Q: The target is excreted virulence factor EspC (Type VII ESX diderm) from Cellulomonas sp. SLBN-39.

Target sequence: MVSTPSTHPPDSSEAFERLLEDRGRALDAAGDTDGAGGLSSVRGLIWYAKGHEGVISATRAYTFASHRAEAYEQEADLYAHAGDVAREQVARRAAAAIRDVMAEGLGG

Starting minibinder: MSKDENLIPVLMIKIGELKPGEKIEKLEEKAKEVVNKLKDELPPSVEIEIISGERGVLVVAKKLTQDDKFKLLMKADELLEKLKVNDLFFHEE

Backbone model:
Amino acid sequence: MVSTPSTHPPDSSEAFERLLEDRGRALDAAGDTDGAGGLSSVRGLIWYAKGHEGVISATRAYTFASHRAEAYEQEADLYAHAGDVAREQVARRAAAAIRDVMAEGLGG
Amino acid sequence: MSKDENLIPVLMIKIGELKPGEKIEKLEEKAKEVVNKLKDELPPSVEIEIISGERGVLVVAKKLTQDDKFKLLMKADELLEKLKVNDLFFHEE
């Protein structure tokens, strides 16, 4: 596979958006609606940014994903402090799903 | 992102995505209904916008305080039920 390890990633967020959608559907089908919700929120944020900026880069889309995962982890910490273990775990599963898909997209 | 008090929370609600060949007007009607209900849940200073595009429709509520965000997080399930939507999340700008 070393033919083009420096091959440009797509200039736009479109490939990552499709990956998020495909993996979100798989998570929903497997019963992980919390993880699927996490991926859906990343697609929503990308969508919002595109509404104001037009096309956004793949790099910017991955930055949004990272920020969404961090936000879920901070929310999980808030829920844990409040003693709400159920909502804490929802937020942690959402963050984990985002980070897994980011790793797949960057690795692949 | 850190929870810097200079950042302004934005609530985002994905109303739906367009299927190929589907008309956006049905999603826009749902978005208007959501906006009407959401106004009852938010301070009057909050600005609410509908964003329509080729991919679907979002409802976005801007100029929330961090206290607003916290209160909404603590009642997220109730809010989703009242609005008849599946998902909501926050962004900070």
């Amino acid at each position: 596979m070393v033919s083009t390890p420096s091959t440009h990633p797509p200039d736009s967020s479109e490939a990552f958006e499709r990956l998020l959608e495909d993996r979100g559907r798989a998570l929903d089908a497997a019963g992980d609606t919390d993880g699927a919700g996490g991926l859906s929120s990343v697609r929503g944020l990308i969508w919002y940014a595109k509404g104001h900026e037009g096309v956004i880069s793949a790099t910017r889309a991955y930055t949004f994903a990272s920020h969404r995962a961090e936000a879920y982890e901070q929310e999980a910490d808030l829920y844990a402090h409040a003693g709400d273990v159920a909502r804490e775990q929802v937020a942690r599963r959402a963050a984990a799903a985002i980070r897994d898909v980011m790793a797949e997209g960057l690795g692949g | 992102m850190s929870k810097d008090e200079n950042l302004i929370p934005v609530l985002m609600i994905k109303i739906g995505e367009l299927k190929p060949g589907e008309k956006i007007e049905k999603l826009e009607e749902k978005a208007k209904e959501v906006v009407n209900k959401l106004k009852d849940e938010l301070p009057p200073s909050v600005e609410i916008e509908i964003i329509s595009g080729e991919r679907g429709v979002l409802v976005v509520a801007k100029k929330l305080t961090q206290d607003d965000k916290f209160k909404l997080l603590m009642k997220a399930d109730e809010l989703l039920e009242k609005l008849k939507v599946n998902d909501l999340f926050f962004h900070e700008e």

All structures and binding changes here are computed predictions, unconfirmed by measurement. Does the binder mutation pair D87->P + E93->Y favour or disfavour binding?

A: It is predicted to disfavour binding strongly. In the parent, loop residue D87 grazes target G37 and S40, and E93 on strand 4 grazes target Y48. The variant cannot be placed reliably on the target, and neither mutation can be singled out.

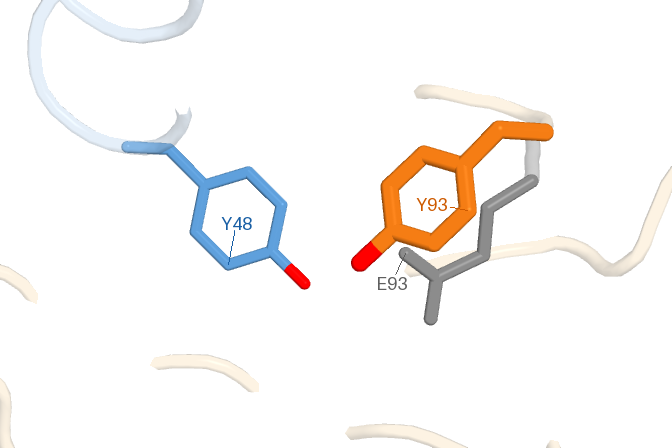
E93->Y is overlaid on the parent's pose near target Y48, with the old side chain gray, the new one orange and the target blue. Here and below, any dashes link polar atoms that lie close in one sampled model; some don't hold up in repeat predictions, and the text doesn't count them.

Q: Does binding survive D87->Y intact?

A: No, predicted binding weakens sharply, again with no dependable pose. Position 87 matters despite its faint contacts. Perhaps the loop needs a small, charged residue beside target G37 and S40.

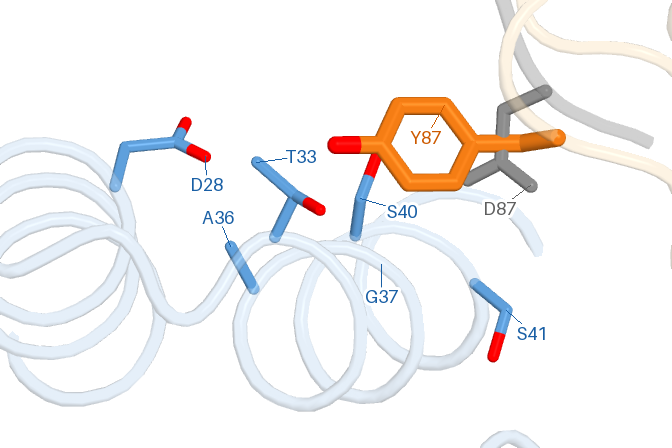
D87->Y is shown with target D28, T33, A36, G37, S40 and S41.

Q: In which direction does L58->F push binding?

A: Nowhere; predicted binding stays about level, and the parent is kept. On strand 3, leucine rests against target W47 and Y48, whereas phenylalanine meets G44 and W47. One hydrophobic contact seems to be traded for another.

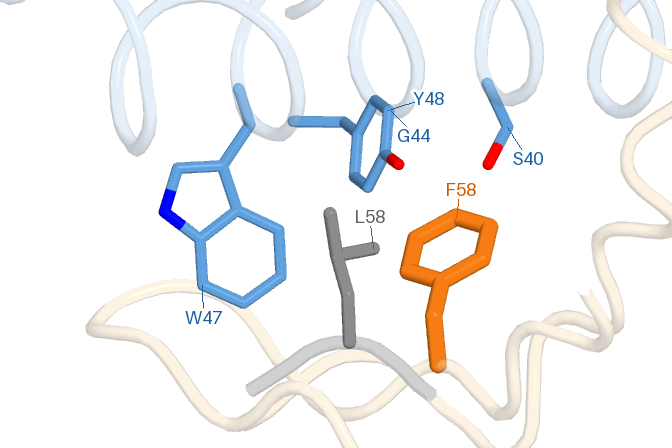
L58->F is shown with target S40, G44, W47 and Y48.

Q: G16->L + D87->H would impair recognition of the target. True?

A: True, modelled recognition is badly impaired, and no reliable pose emerges. G16 on strand 1 only brushes target W47. Every replacement of D87 so far fares poorly, which casts suspicion on histidine, though leucine's added bulk may also contribute.

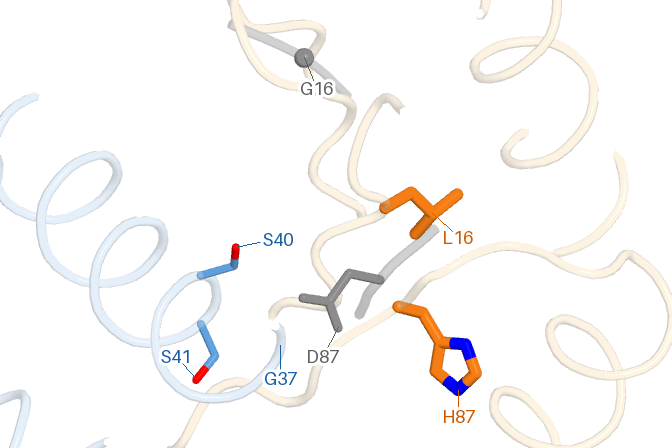
G16->L + D87->H is shown with target G37, S40 and S41.

Q: Does F70->I + E92->Q favour or disfavour binding?

A: It favours predicted binding, and this becomes the parent. On helix 2, F70 has no lasting contact, but isoleucine settles against target L78. Binder L73 gains packing with target Y79, while binder F89 loses target L45. Position 92 stays unengaged either way. The new hydrophobic contacts are a plausible cause, but the two mutations are not separated.

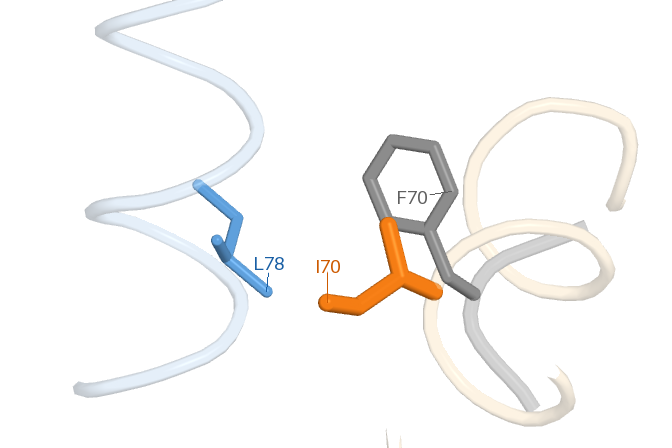
F70->I is shown with target L78.

Q: Does binding come through K69->E intact?

A: No, it is predicted to weaken greatly. K69 on helix 2 only skims target E75, but glutamate puts a negative charge beside that acid, probably causing repulsion. Binder L73 also loses its packing with target Y79, although binder F89 regains target L45.

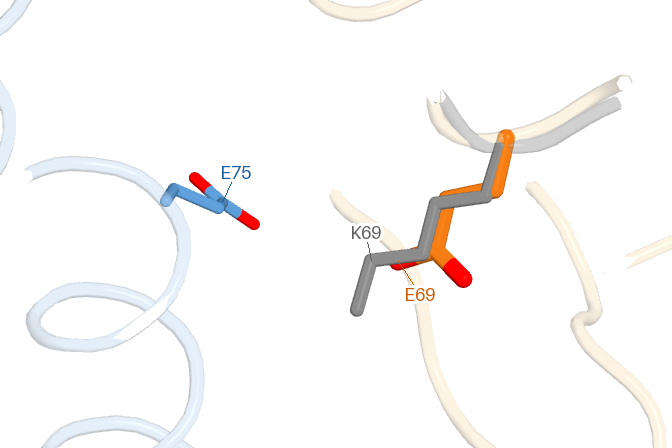
K69->E is shown with target E75.

Q: Which way does V60->L push binding?

A: Steeply downward, in the prediction. Both side chains lie against target Y48 from strand 3, so the contacts do not explain the drop. The smaller, beta-branched valine may suit the space or the strand better.

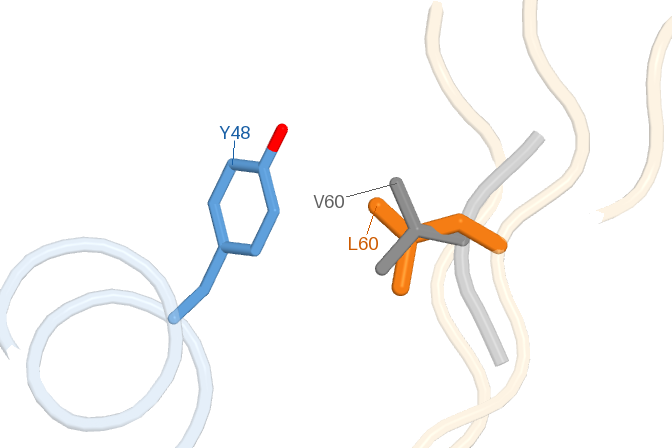
V60->L is shown with target Y48.

Q: L58->Q + L73->W would impair recognition. True?

A: True, predicted recognition suffers severely, with no trustworthy pose. In the parent, L58 touches target W47 and Y48, while L73 nestles against target E75 and Y79 and has a backbone hydrogen bond with the latter. Either polarity at 58 or bulk at 73 could be responsible.

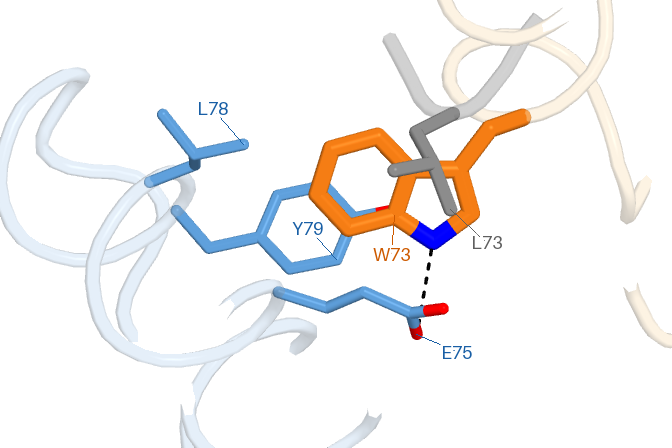
L73->W is shown with target E75, L78 and Y79.

Q: Does L58->Q alone favour or disfavour binding?

A: It favours modelled binding and is carried into the parent. Glutamine gives up target Y48, keeps W47 and adds a hydrogen bond to the backbone of G44, which leucine's side chain cannot make. Binder F89 trades target G44 for L45. This points to L73->W as the previous round's problem, perhaps because tryptophan is too large there.

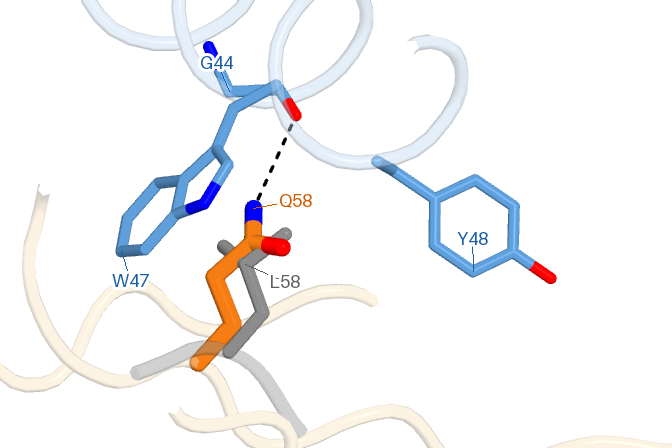
L58->Q is shown with target G44, W47 and Y48.

Q: Does binding survive Q58->I intact?

A: No, computed binding falls a long way. Isoleucine loses both the hydrogen bond to target G44 and the packing with W47, and finds no stable substitute. Since leucine and phenylalanine both reach W47, its branching near the backbone may be the obstacle.

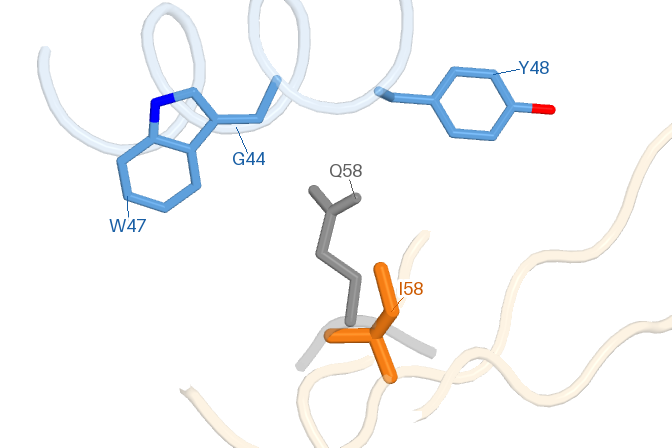
Q58->I is shown with target G44, W47 and Y48.

Q: In which direction does V60->Q + H91->N move binding?

A: Far downward, by prediction, leaving no credible pose. In the parent, V60 leans on target Y48, and H91 on strand 4 leans on target L45. Polar amides may cover this hydrophobic patch poorly, but each mutation's share is unknown.

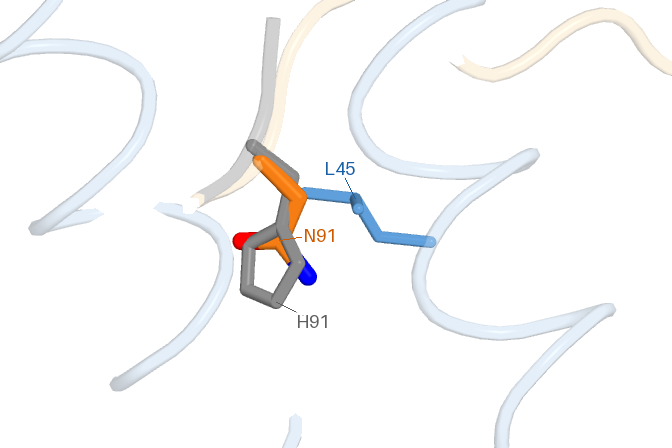
H91->N is shown with target L45.

Q: M1->I + M74->E would impair recognition. Is that true?

A: Yes, a large loss is predicted. M74 on helix 2 lies against target L78 and Y79, whereas glutamate holds no contact. Position 1 stays unengaged, and binder H91 picks up target F64. Placing charge at a hydrophobic patch is the likelier cause, though it is not isolated.

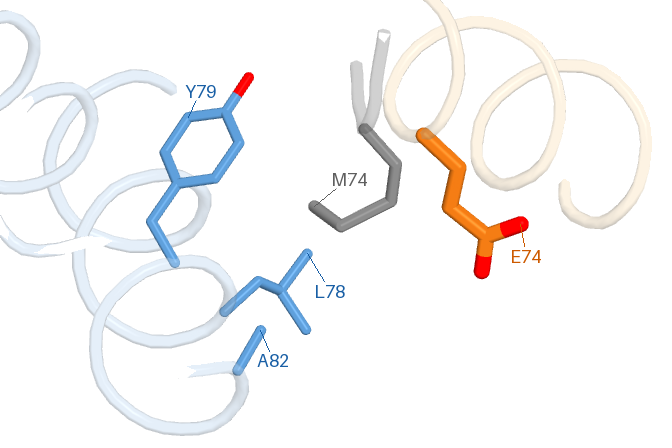
M74->E is shown with target L78, Y79 and A82.

Q: Does R55->Q favour or disfavour binding?

A: It is predicted to do neither, so the parent keeps arginine. This loop residue forms a salt bridge with target E17 and touches W47, but sits near the target's positive K50. Glutamine sheds both charge interactions, keeps the packing and hydrogen bonds to W47. Binder F89 regains target G44, and binder E93 hydrogen bonds to target Y48. Gains and losses appear to cancel.

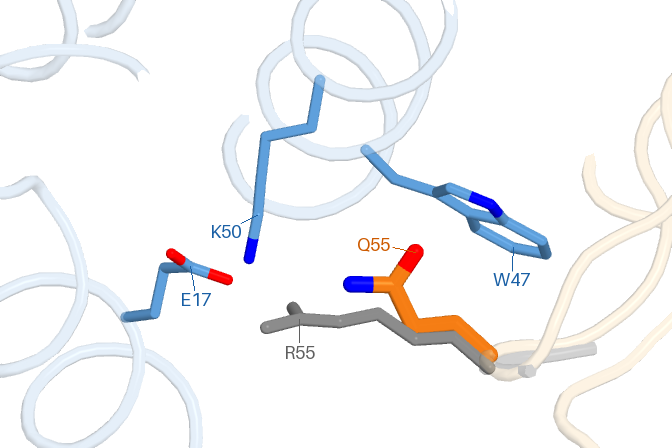
R55->Q is shown with target E17, W47 and K50.

Q: Does binding stay intact with K69->F?

A: No, expected binding weakens drastically, and the binder has no convincing placement. Both glutamate and phenylalanine fare badly here, suggesting that lysine's positive charge near target E75 matters more than its light contact implies.

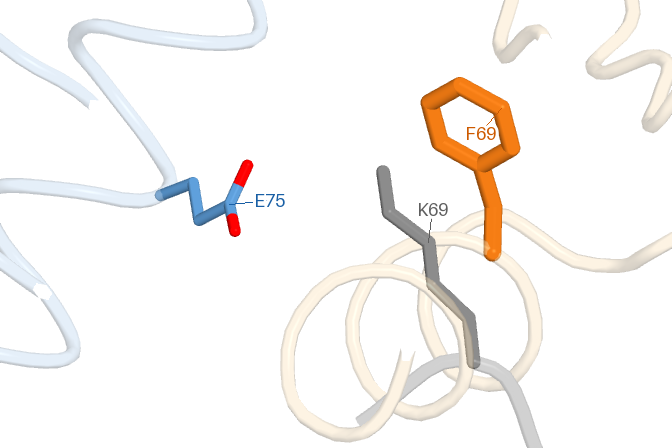
K69->F is shown with target E75.

Q: Where does S2->K + I51->M push binding?

A: Upward, in the prediction, making this the parent. Position 2 holds no contact before or after. On strand 2, methionine meets target Y48 just as isoleucine does. Binder Q58 and F89 gain packing with target G44, and binder E93 gains a hydrogen bond to target Y48. Flexible methionine may let the sheet settle closer, but neither mutation can take sole credit.

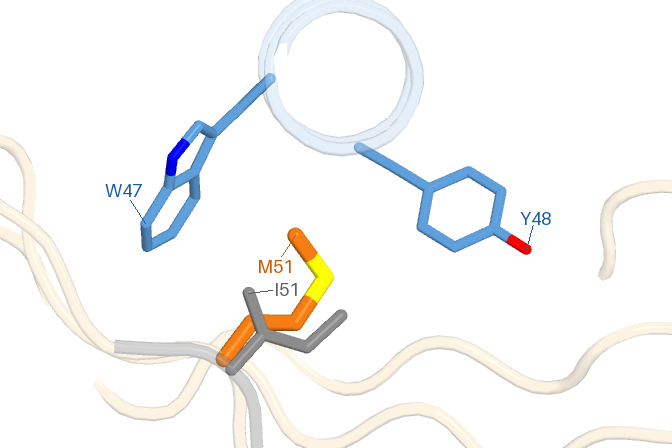
I51->M is shown with target W47 and Y48.

Q: K14->Y + R55->A would impair recognition. True?

A: True, modelled recognition drops heavily. K14 on strand 1 hydrogen bonds to target S40, despite lying near the target's positive R43, and R55 pairs with target E17. Tyrosine and alanine only rest against target W47. Since R55->Q tolerates losing the salt bridge, the cost may come from replacing K14, from alanine lacking glutamine's hydrogen bond, or both.

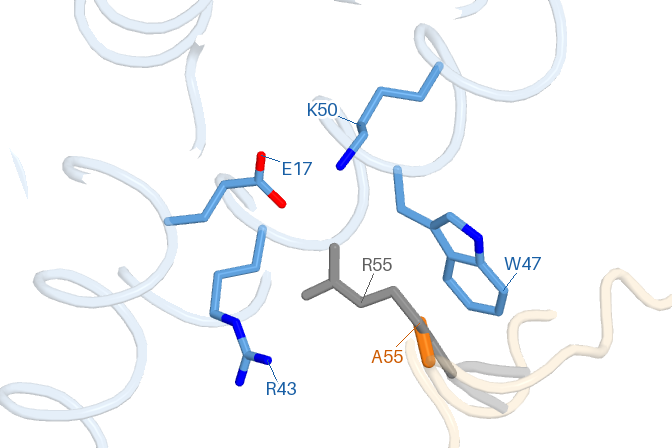
R55->A is shown with target E17, R43, W47 and K50.

Q: Which design comes out best overall?

A: The one carrying S2->K + I51->M + L58->Q + F70->I + E92->Q. It is predicted to bind far better than the start, with a confidently modelled interface.

Final sequence: MKKDENLIPVLMIKIGELKPGEKIEKLEEKAKEVVNKLKDELPPSVEIEIMSGERGVQVVAKKLTQDDKIKLLMKADELLEKLKVNDLFFHQE

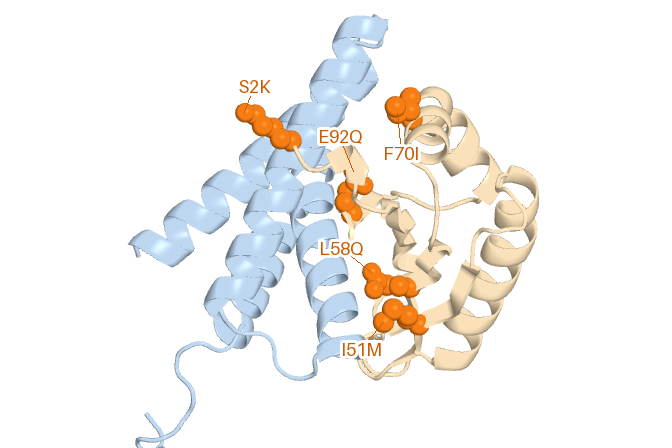
The final complex is shown with the target pale blue, the binder pale orange and the side chains that differ from the start as orange spheres.

Q: What does this target want from a binder?

A: The predictions favour covering two hydrophobic patches. Around target L45 and Y48, the binder's sheet supplies M12, M51, V60, K62, F89 and H91, with compact valine preferred at 60. Around target L78 and Y79, helix 2 supplies medium-sized nonpolar side chains, chiefly L73 and M74.

Polar contacts complete the modelled interface. Glutamine at 58 bonds to the backbone of target G44, K14 to target S40 and E93 to target Y48, while F90 has a backbone hydrogen bond with target R68. Binder E17, R55 and D77 form salt bridges with target R43, E17 and R87 respectively, though glutamine also serves at 55.

The predictions also favour keeping binder D87 and K69, however lightly they touch. They argue against isoleucine at 58, leucine at 60 and tryptophan at 73, and less certainly against an acid at 74.